# Designing an antibody Fv against a putative addiction module antidote protein

The starting design is an antibody Fv, paired heavy- and light-chain variable domains, set against a bacterial putative addiction module antidote protein.

Target sequence: MTLKTKPYEFAQHVETEEDIREYLTAFLEEDGAQGFIDALGHLAKKKGMTEVARSAGVSRQNLYRTLTANGNPSFVTVNKVVKALGCELVIA

Starting design: VH: EVQLQQSGAELVRPGASVKLSCTASGFTVSRASIHWVKQRPEQGLEWIGRILASSGFIRYAPKFQDKATITADTSSNTAYLQLSSLTSEDTAVYYCTRMVFRREFAFVYWGQGTTLTVSS VL: DIQMTQTTSSLSASLGDRVTISCRASQDIKGSLNWYQQKPDGTVKLLIYYTDNLQSGVPSRFSGSGSGTDYSLTISNLEQEDIATYFCQQSSISTSTFGGGTKLEIK

Predicted complex (target, then binder):
Amino acid sequence: MTLKTKPYEFAQHVETEEDIREYLTAFLEEDGAQGFIDALGHLAKKKGMTEVARSAGVSRQNLYRTLTANGNPSFVTVNKVVKALGCELVIA
Amino acid sequence: EVQLQQSGAELVRPGASVKLSCTASGFTVSRASIHWVKQRPEQGLEWIGRILASSGFIRYAPKFQDKATITADTSSNTAYLQLSSLTSEDTAVYYCTRMVFRREFAFVYWGQGTTLTVSS
Amino acid sequence: DIQMTQTTSSLSASLGDRVTISCRASQDIKGSLNWYQQKPDGTVKLLIYYTDNLQSGVPSRFSGSGSGTDYSLTISNLEQEDIATYFCQQSSISTSTFGGGTKLEIK
């Protein structure tokens, strides 16, 4: 257990759509699917959980519960959140 | 064990080009955010740019946009910094380093540096 | 662009001392401040990330603090191996800016 007291504020310097794409991609590359989910949570909190939930058509409660380091959101939820952040999932 | 091994010192003439290399062990270079940093003698560190090659993210500091080209080669697990139209201003030590996003964009792993001397 | 200033370029101290190296940002960087050590042979390593998080393998005599525009690196119980230049850095996904460095010498 880490004894830290500083405020939690991930993704605070992620501003543009291109920044968002790179942030999500890098977490996926660094930590796999769980890293991607965690990064979605960071970005959703930065944009505003209420706004993301409304835009994605999912409940705020669902987003808070599932977009964490140990969360397991459905792929449908993941896809909706990605679109709410202004991005698209593609198979390259 | 994670390591970044850089190519040896270079002595080049003004107007030439040079390509510096940075070979990774312990991780796949194309899936990492690899940055290049310049340090002129008795001066601080300047960020040149970065590549996350697996996804095509390449960025340069404005000062280096027309000077530097950053690439990566997956088969050799090596990142490269090419510098063109060299002048005495390019004489410096050049570092490659891996940024880790989960460490708030900190440069966690560093190469040993490559000394470039541009002299007529 | 964000400017990072280390006003003290050189600092001399005795073994066992406690030293503090300062770093100031030109605007609020909300804790996005890292510290690096560069040994005389040119070797660079990360000491502290995001204000006060100690990187793995770094001795606990190093600590960081600060907020807003003002940040500090503290080295307690100074040892011979701490002879180095110390750089602060503001880093974001898009850009990175380093302070000018503070060279630490042991008397």

All structures and outcomes here are computed, not measured. Residues are numbered sequentially along each chain, not by an antibody scheme. Binder residues are marked heavy-chain or light-chain, and unmarked residues are the target's.

The heavy chain lies along an acidic helical surface. Heavy-chain F101 packs against E22, Y23, A26, F27 and E30, while heavy-chain R31 forms a salt bridge with E29, heavy-chain R50 with E22, and heavy-chain R102 with D31 and D38. The light chain mostly meets the N-terminal loop, hydrogen bonding to K4, Q12 and H13.

## Light-chain K30N/I93K

With K30N/I93K, predicted binding is greatly reduced, and the variant cannot be placed reliably. Light-chain K30, in CDR-L1, had a backbone hydrogen bond to Q12, and light-chain I93, in CDR-L3, packed against D19, E22 and Y23. Lysine may suit the nearby acids yet replace isoleucine's branched surface poorly, though either change could be responsible.

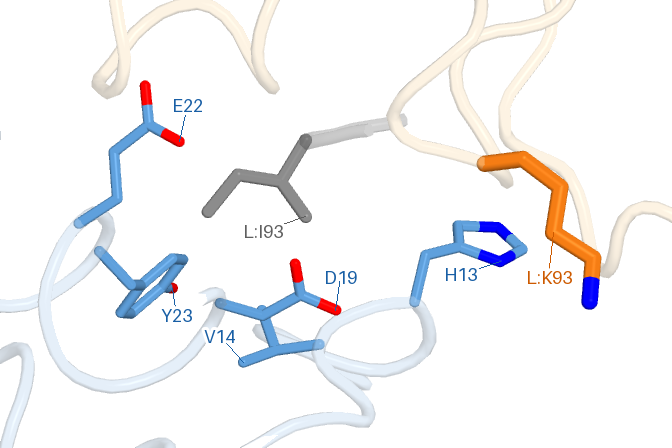
Light-chain I93K, laid onto the earlier pose near V14, D19, E22 and Y23, with the old side chain gray, the new one orange and target residues blue. Each close-up shows one of several predicted models, with close polar atoms joined by dashes; only those that persist from model to model count as bonds in the text.

## Light-chain Y50W/N53D

These CDR-L2 changes leave predicted binding essentially unchanged. Light-chain W50 trades a hydrogen bond to Q12 for packing against K6, E9 and F10, and light-chain D53 turns a hydrogen bond to K4 into a salt bridge. Light-chain S32 loses hold of Q12 and H13, so gains and losses may cancel. Neither change is kept.

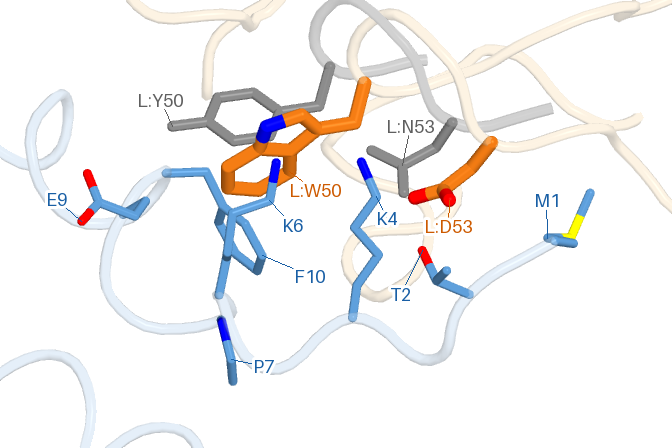
Light-chain Y50W/N53D beside K4, K6, E9 and F10.

## Heavy-chain R102M

R102M gives a far poorer predicted binder with no dependable pose. This CDR-H3 arginine packed against F27, bonded to E30 through its backbone and paired with D31 and D38. Methionine is long and flexible but uncharged, which suggests that this acidic patch needs the positive charge.

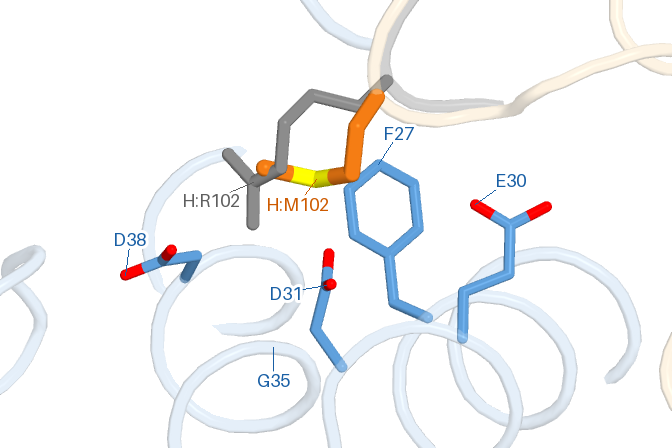
Heavy-chain R102M among F27, E30, D31 and D38.

## Heavy-chain L52I/F101Y and light-chain K30R

The modelled interface improves with L52I/F101Y/K30R. Heavy-chain Y101, in CDR-H3, keeps most of the ring's packing and adds a hydrogen bond to E22, as a hydroxyl beside a carboxylate can. Heavy-chain residue 52, in CDR-H2, shifts from A26 to E22. Light-chain R30 keeps the backbone bond to Q12 and gains a salt bridge with E9. The credit cannot be divided, and all three changes carry forward in the best design so far.

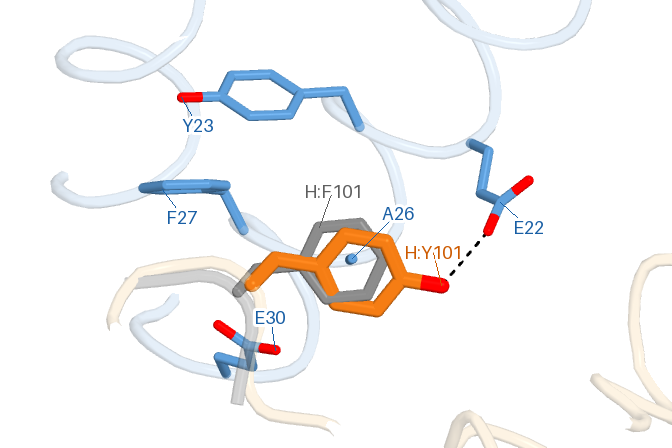
Heavy-chain F101Y against E22, Y23, A26, F27 and E30.

## Light-chain Y50F

Y50F makes little difference to predicted binding. The tyrosine now packs against Y8 and hydrogen bonds to the backbone of E9, whereas phenylalanine, lacking the hydroxyl, simply rests on E9 and Q12. Light-chain R30 loses its bonds to E9 and Q12, while heavy-chain E104 gains contacts with F10, A11 and Q12. The hydroxyl appears dispensable, but the change is not adopted.

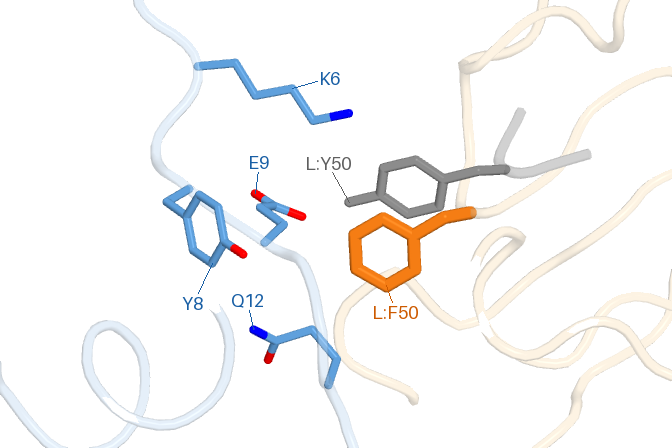
Light-chain Y50F near Y8, E9 and Q12.

## Heavy-chain R31S

Predicted binding is reduced by R31S in CDR-H1. Serine still touches E29 but cannot form arginine's salt bridge with it. The charge pairing probably matters more than the contact alone, and the arginine stays.

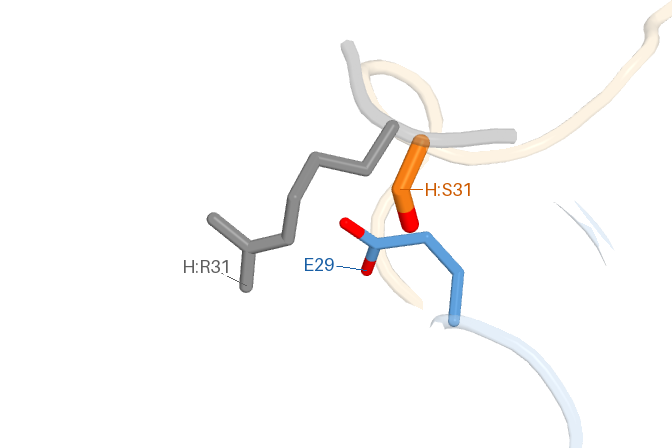
Heavy-chain R31S opposite E29.

## Light-chain S91F

The modelled interface deteriorates sharply with S91F. Both the old and the new CDR-L3 side chain only graze H13. Elsewhere, heavy-chain Y101 stops packing against E22 and light-chain D52 loses a salt bridge with K4, while heavy-chain R59 gains one with D19. These contacts do not explain so large a drop, though the bulky ring may disturb the binder's own loops.

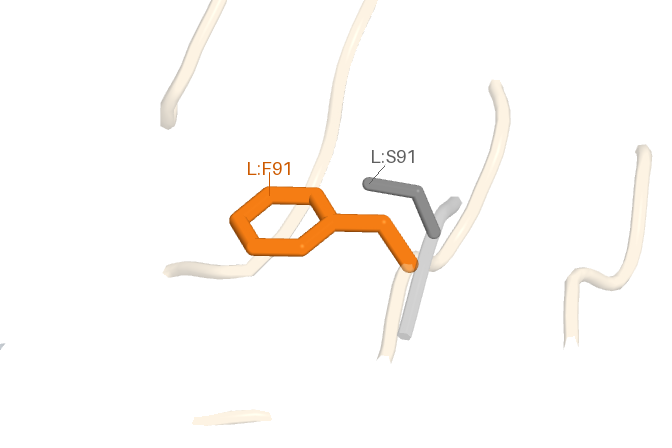
Light-chain S91F, with no target residue close enough to draw.

## Light-chain N53D

On its own, N53D leaves predicted binding about level with the best design so far. The asparagine only brushes K4 and Y8, and aspartate forms a salt bridge with K4. Pairing with a lysine on a possibly mobile loop may be worth little against the cost of displacing water. The change is not kept.

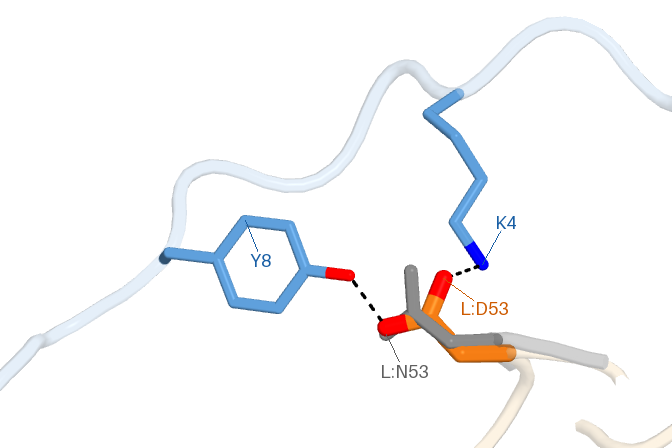
Light-chain N53D near K4 and Y8.

## Heavy-chain R102L/F105I

This CDR-H3 variant is a much poorer predicted binder, and its pose is uncertain. Leucine cannot pair with D31 and D38, and isoleucine removes the aromatic ring that packed against Y23. Since heavy-chain R102M alone caused a similar drop, losing the arginine could suffice, leaving the effect of heavy-chain F105I unknown.

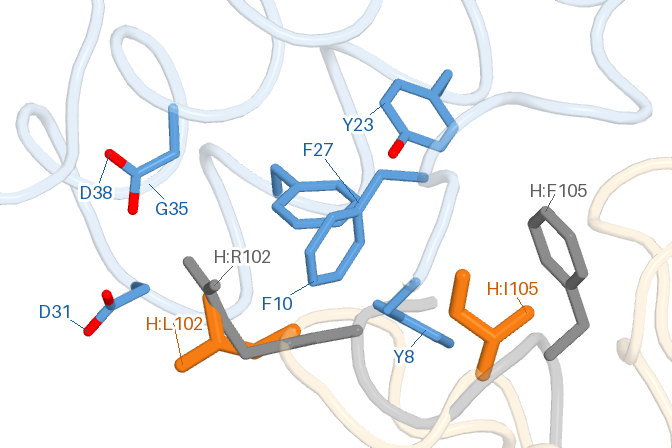
Heavy-chain R102L/F105I near Y23, F27, D31 and D38.

## Heavy-chain R31G/I52V/R102V

Predicted binding falls steeply with R31G/I52V/R102V, and no trustworthy pose emerges. The variant removes the arginines that paired with E29, D31 and D38, and shortens the side chain resting on E22. Earlier single changes point to the lost charges as the likely cause, but heavy-chain I52V cannot be judged separately.

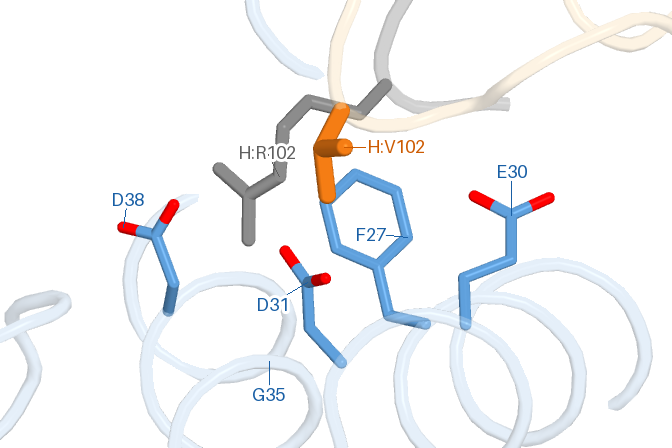
Heavy-chain R102V near F27, E30, D31 and D38.

## Light-chain Y50V

Y50V yields a better predicted binder and becomes the best design so far. Valine keeps the packing against Y8 and gives up the hydrogen bond to the backbone of E9. Heavy-chain E104 gains contact with Y8, and heavy-chain R102 packs against D31 while losing its salt bridge with D38. As neither tryptophan nor phenylalanine helped here, a smaller nonpolar side chain may let the target loop settle more comfortably.

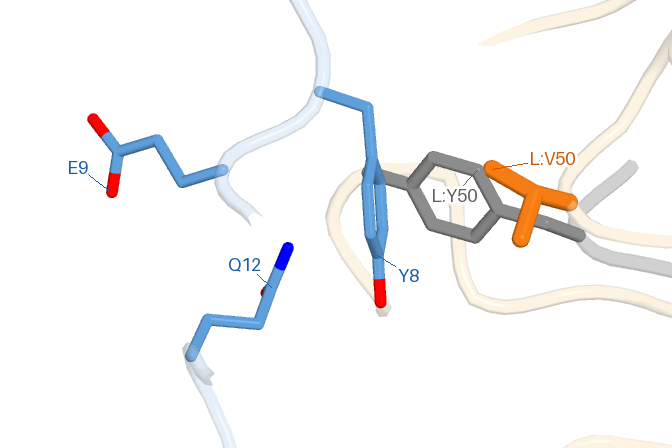
Light-chain Y50V beside Y8, E9 and Q12.

## Heavy-chain S55A/V100I

Predicted binding is largely unchanged by S55A/V100I. Heavy-chain residue 55, in CDR-H2, makes no lasting target contact in either form, and heavy-chain residue 100, in CDR-H3, stays at the fringe of E30. The salt bridge to D38 returns, while some light-chain packing against H13 disappears. These mild changes seem too peripheral to matter, and neither is retained.

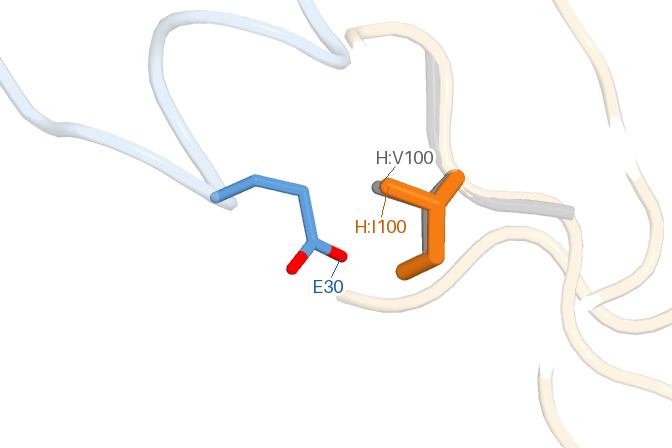
Heavy-chain V100I near E30.

## Heavy-chain F57L/Y101R and light-chain G31P

F57L/Y101R/G31P greatly reduces predicted binding and leaves the pose unresolved. Heavy-chain F57, in CDR-H2, packed against E18 and E22, heavy-chain Y101 covered the helix from E22 to E30, and light-chain G31 lay at the edge of Y8. Arginine may fit poorly where a ring covered A26 and F27, and proline may distort CDR-L1, but no single change can be blamed.

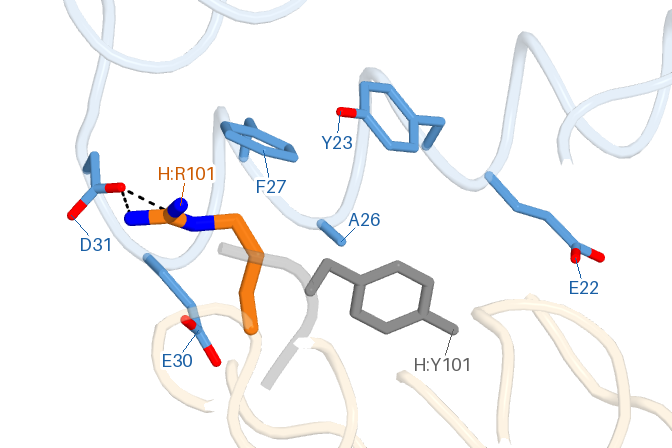
Heavy-chain Y101R against E22, Y23, A26, F27 and E30.

## Heavy-chain F57V and light-chain I29T/S92I

With F57V/I29T/S92I, the modelled interface is about as good as before. Heavy-chain V57 loses the ring's packing and only skims E18. Light-chain T29, in CDR-L1, gains a backbone hydrogen bond to H13, and light-chain I92 packs against H13 as the serine did. The ring at heavy-chain 57 thus looks replaceable, although the other changes may compensate. None is carried forward.

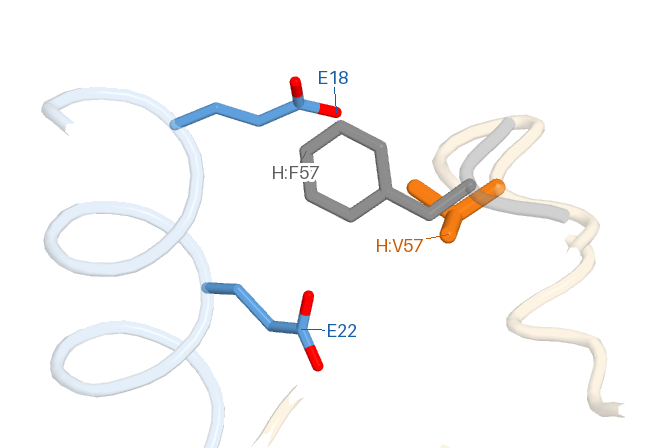
Heavy-chain F57V near E18 and E22.

## Heavy-chain R103I/E104G

Predicted binding is improved by R103I/E104G in CDR-H3, and both changes are kept. Heavy-chain R103 had no stable target contact, and isoleucine just reaches F10. Heavy-chain E104 packed against Y8 and F10 and hydrogen bonded to Y8 and the backbone of A11, whereas glycine hardly meets the target. The contacts therefore do not explain the gain. Removing charges near aromatic residues, or freeing the loop backbone, may help, but the two changes cannot be separated.

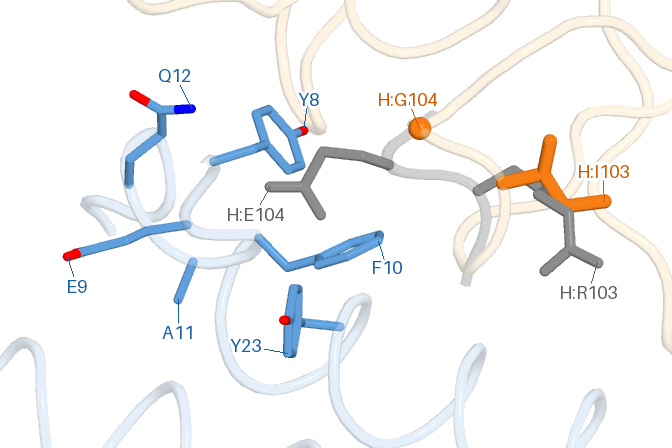
Heavy-chain R103I/E104G beside Y8, F10 and A11.

## The final design

The best design overall combines heavy-chain L52I/F101Y/R103I/E104G with light-chain K30R/Y50V. It is a far better predicted binder than the start, and its interface is modelled with confidence.

Final design: VH: EVQLQQSGAELVRPGASVKLSCTASGFTVSRASIHWVKQRPEQGLEWIGRIIASSGFIRYAPKFQDKATITADTSSNTAYLQLSSLTSEDTAVYYCTRMVYRIGFAFVYWGQGTTLTVSS VL: DIQMTQTTSSLSASLGDRVTISCRASQDIRGSLNWYQQKPDGTVKLLIYVTDNLQSGVPSRFSGSGSGTDYSLTISNLEQEDIATYFCQQSSISTSTFGGGTKLEIK

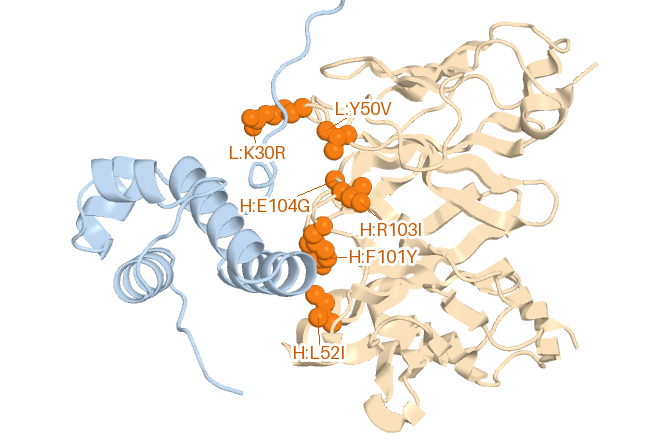
The final complex, with the target pale blue, the binder pale orange and the changed side chains as orange spheres.

## What this target wants from a binder

The predictions favor positive charge facing the acidic helical surface. The clearest cases are heavy-chain R102 at D31 and heavy-chain R31 at E29. Heavy-chain R50 and R59 also pair with E22 and D19, though neither was varied.

Among these charges, the favored design keeps an aromatic ring at heavy-chain 101, with tyrosine covering A26 and F27 and hydrogen bonding to E22. Heavy-chain F105 and light-chain I93 pack against Y23, heavy-chain I52 against E22, and light-chain R30 holds Q12, although none of these was tested alone. Beside Y8 and F10, the predictions favor valine over an aromatic ring at light-chain 50, and the uncharged isoleucine and glycine pair at heavy-chain 103 and 104.

They argue against neutral replacements for heavy-chain R102 or R31 and against a bulky ring at light-chain 91. Extra contacts with the N-terminal loop, such as a salt bridge to K4, need not improve predicted binding.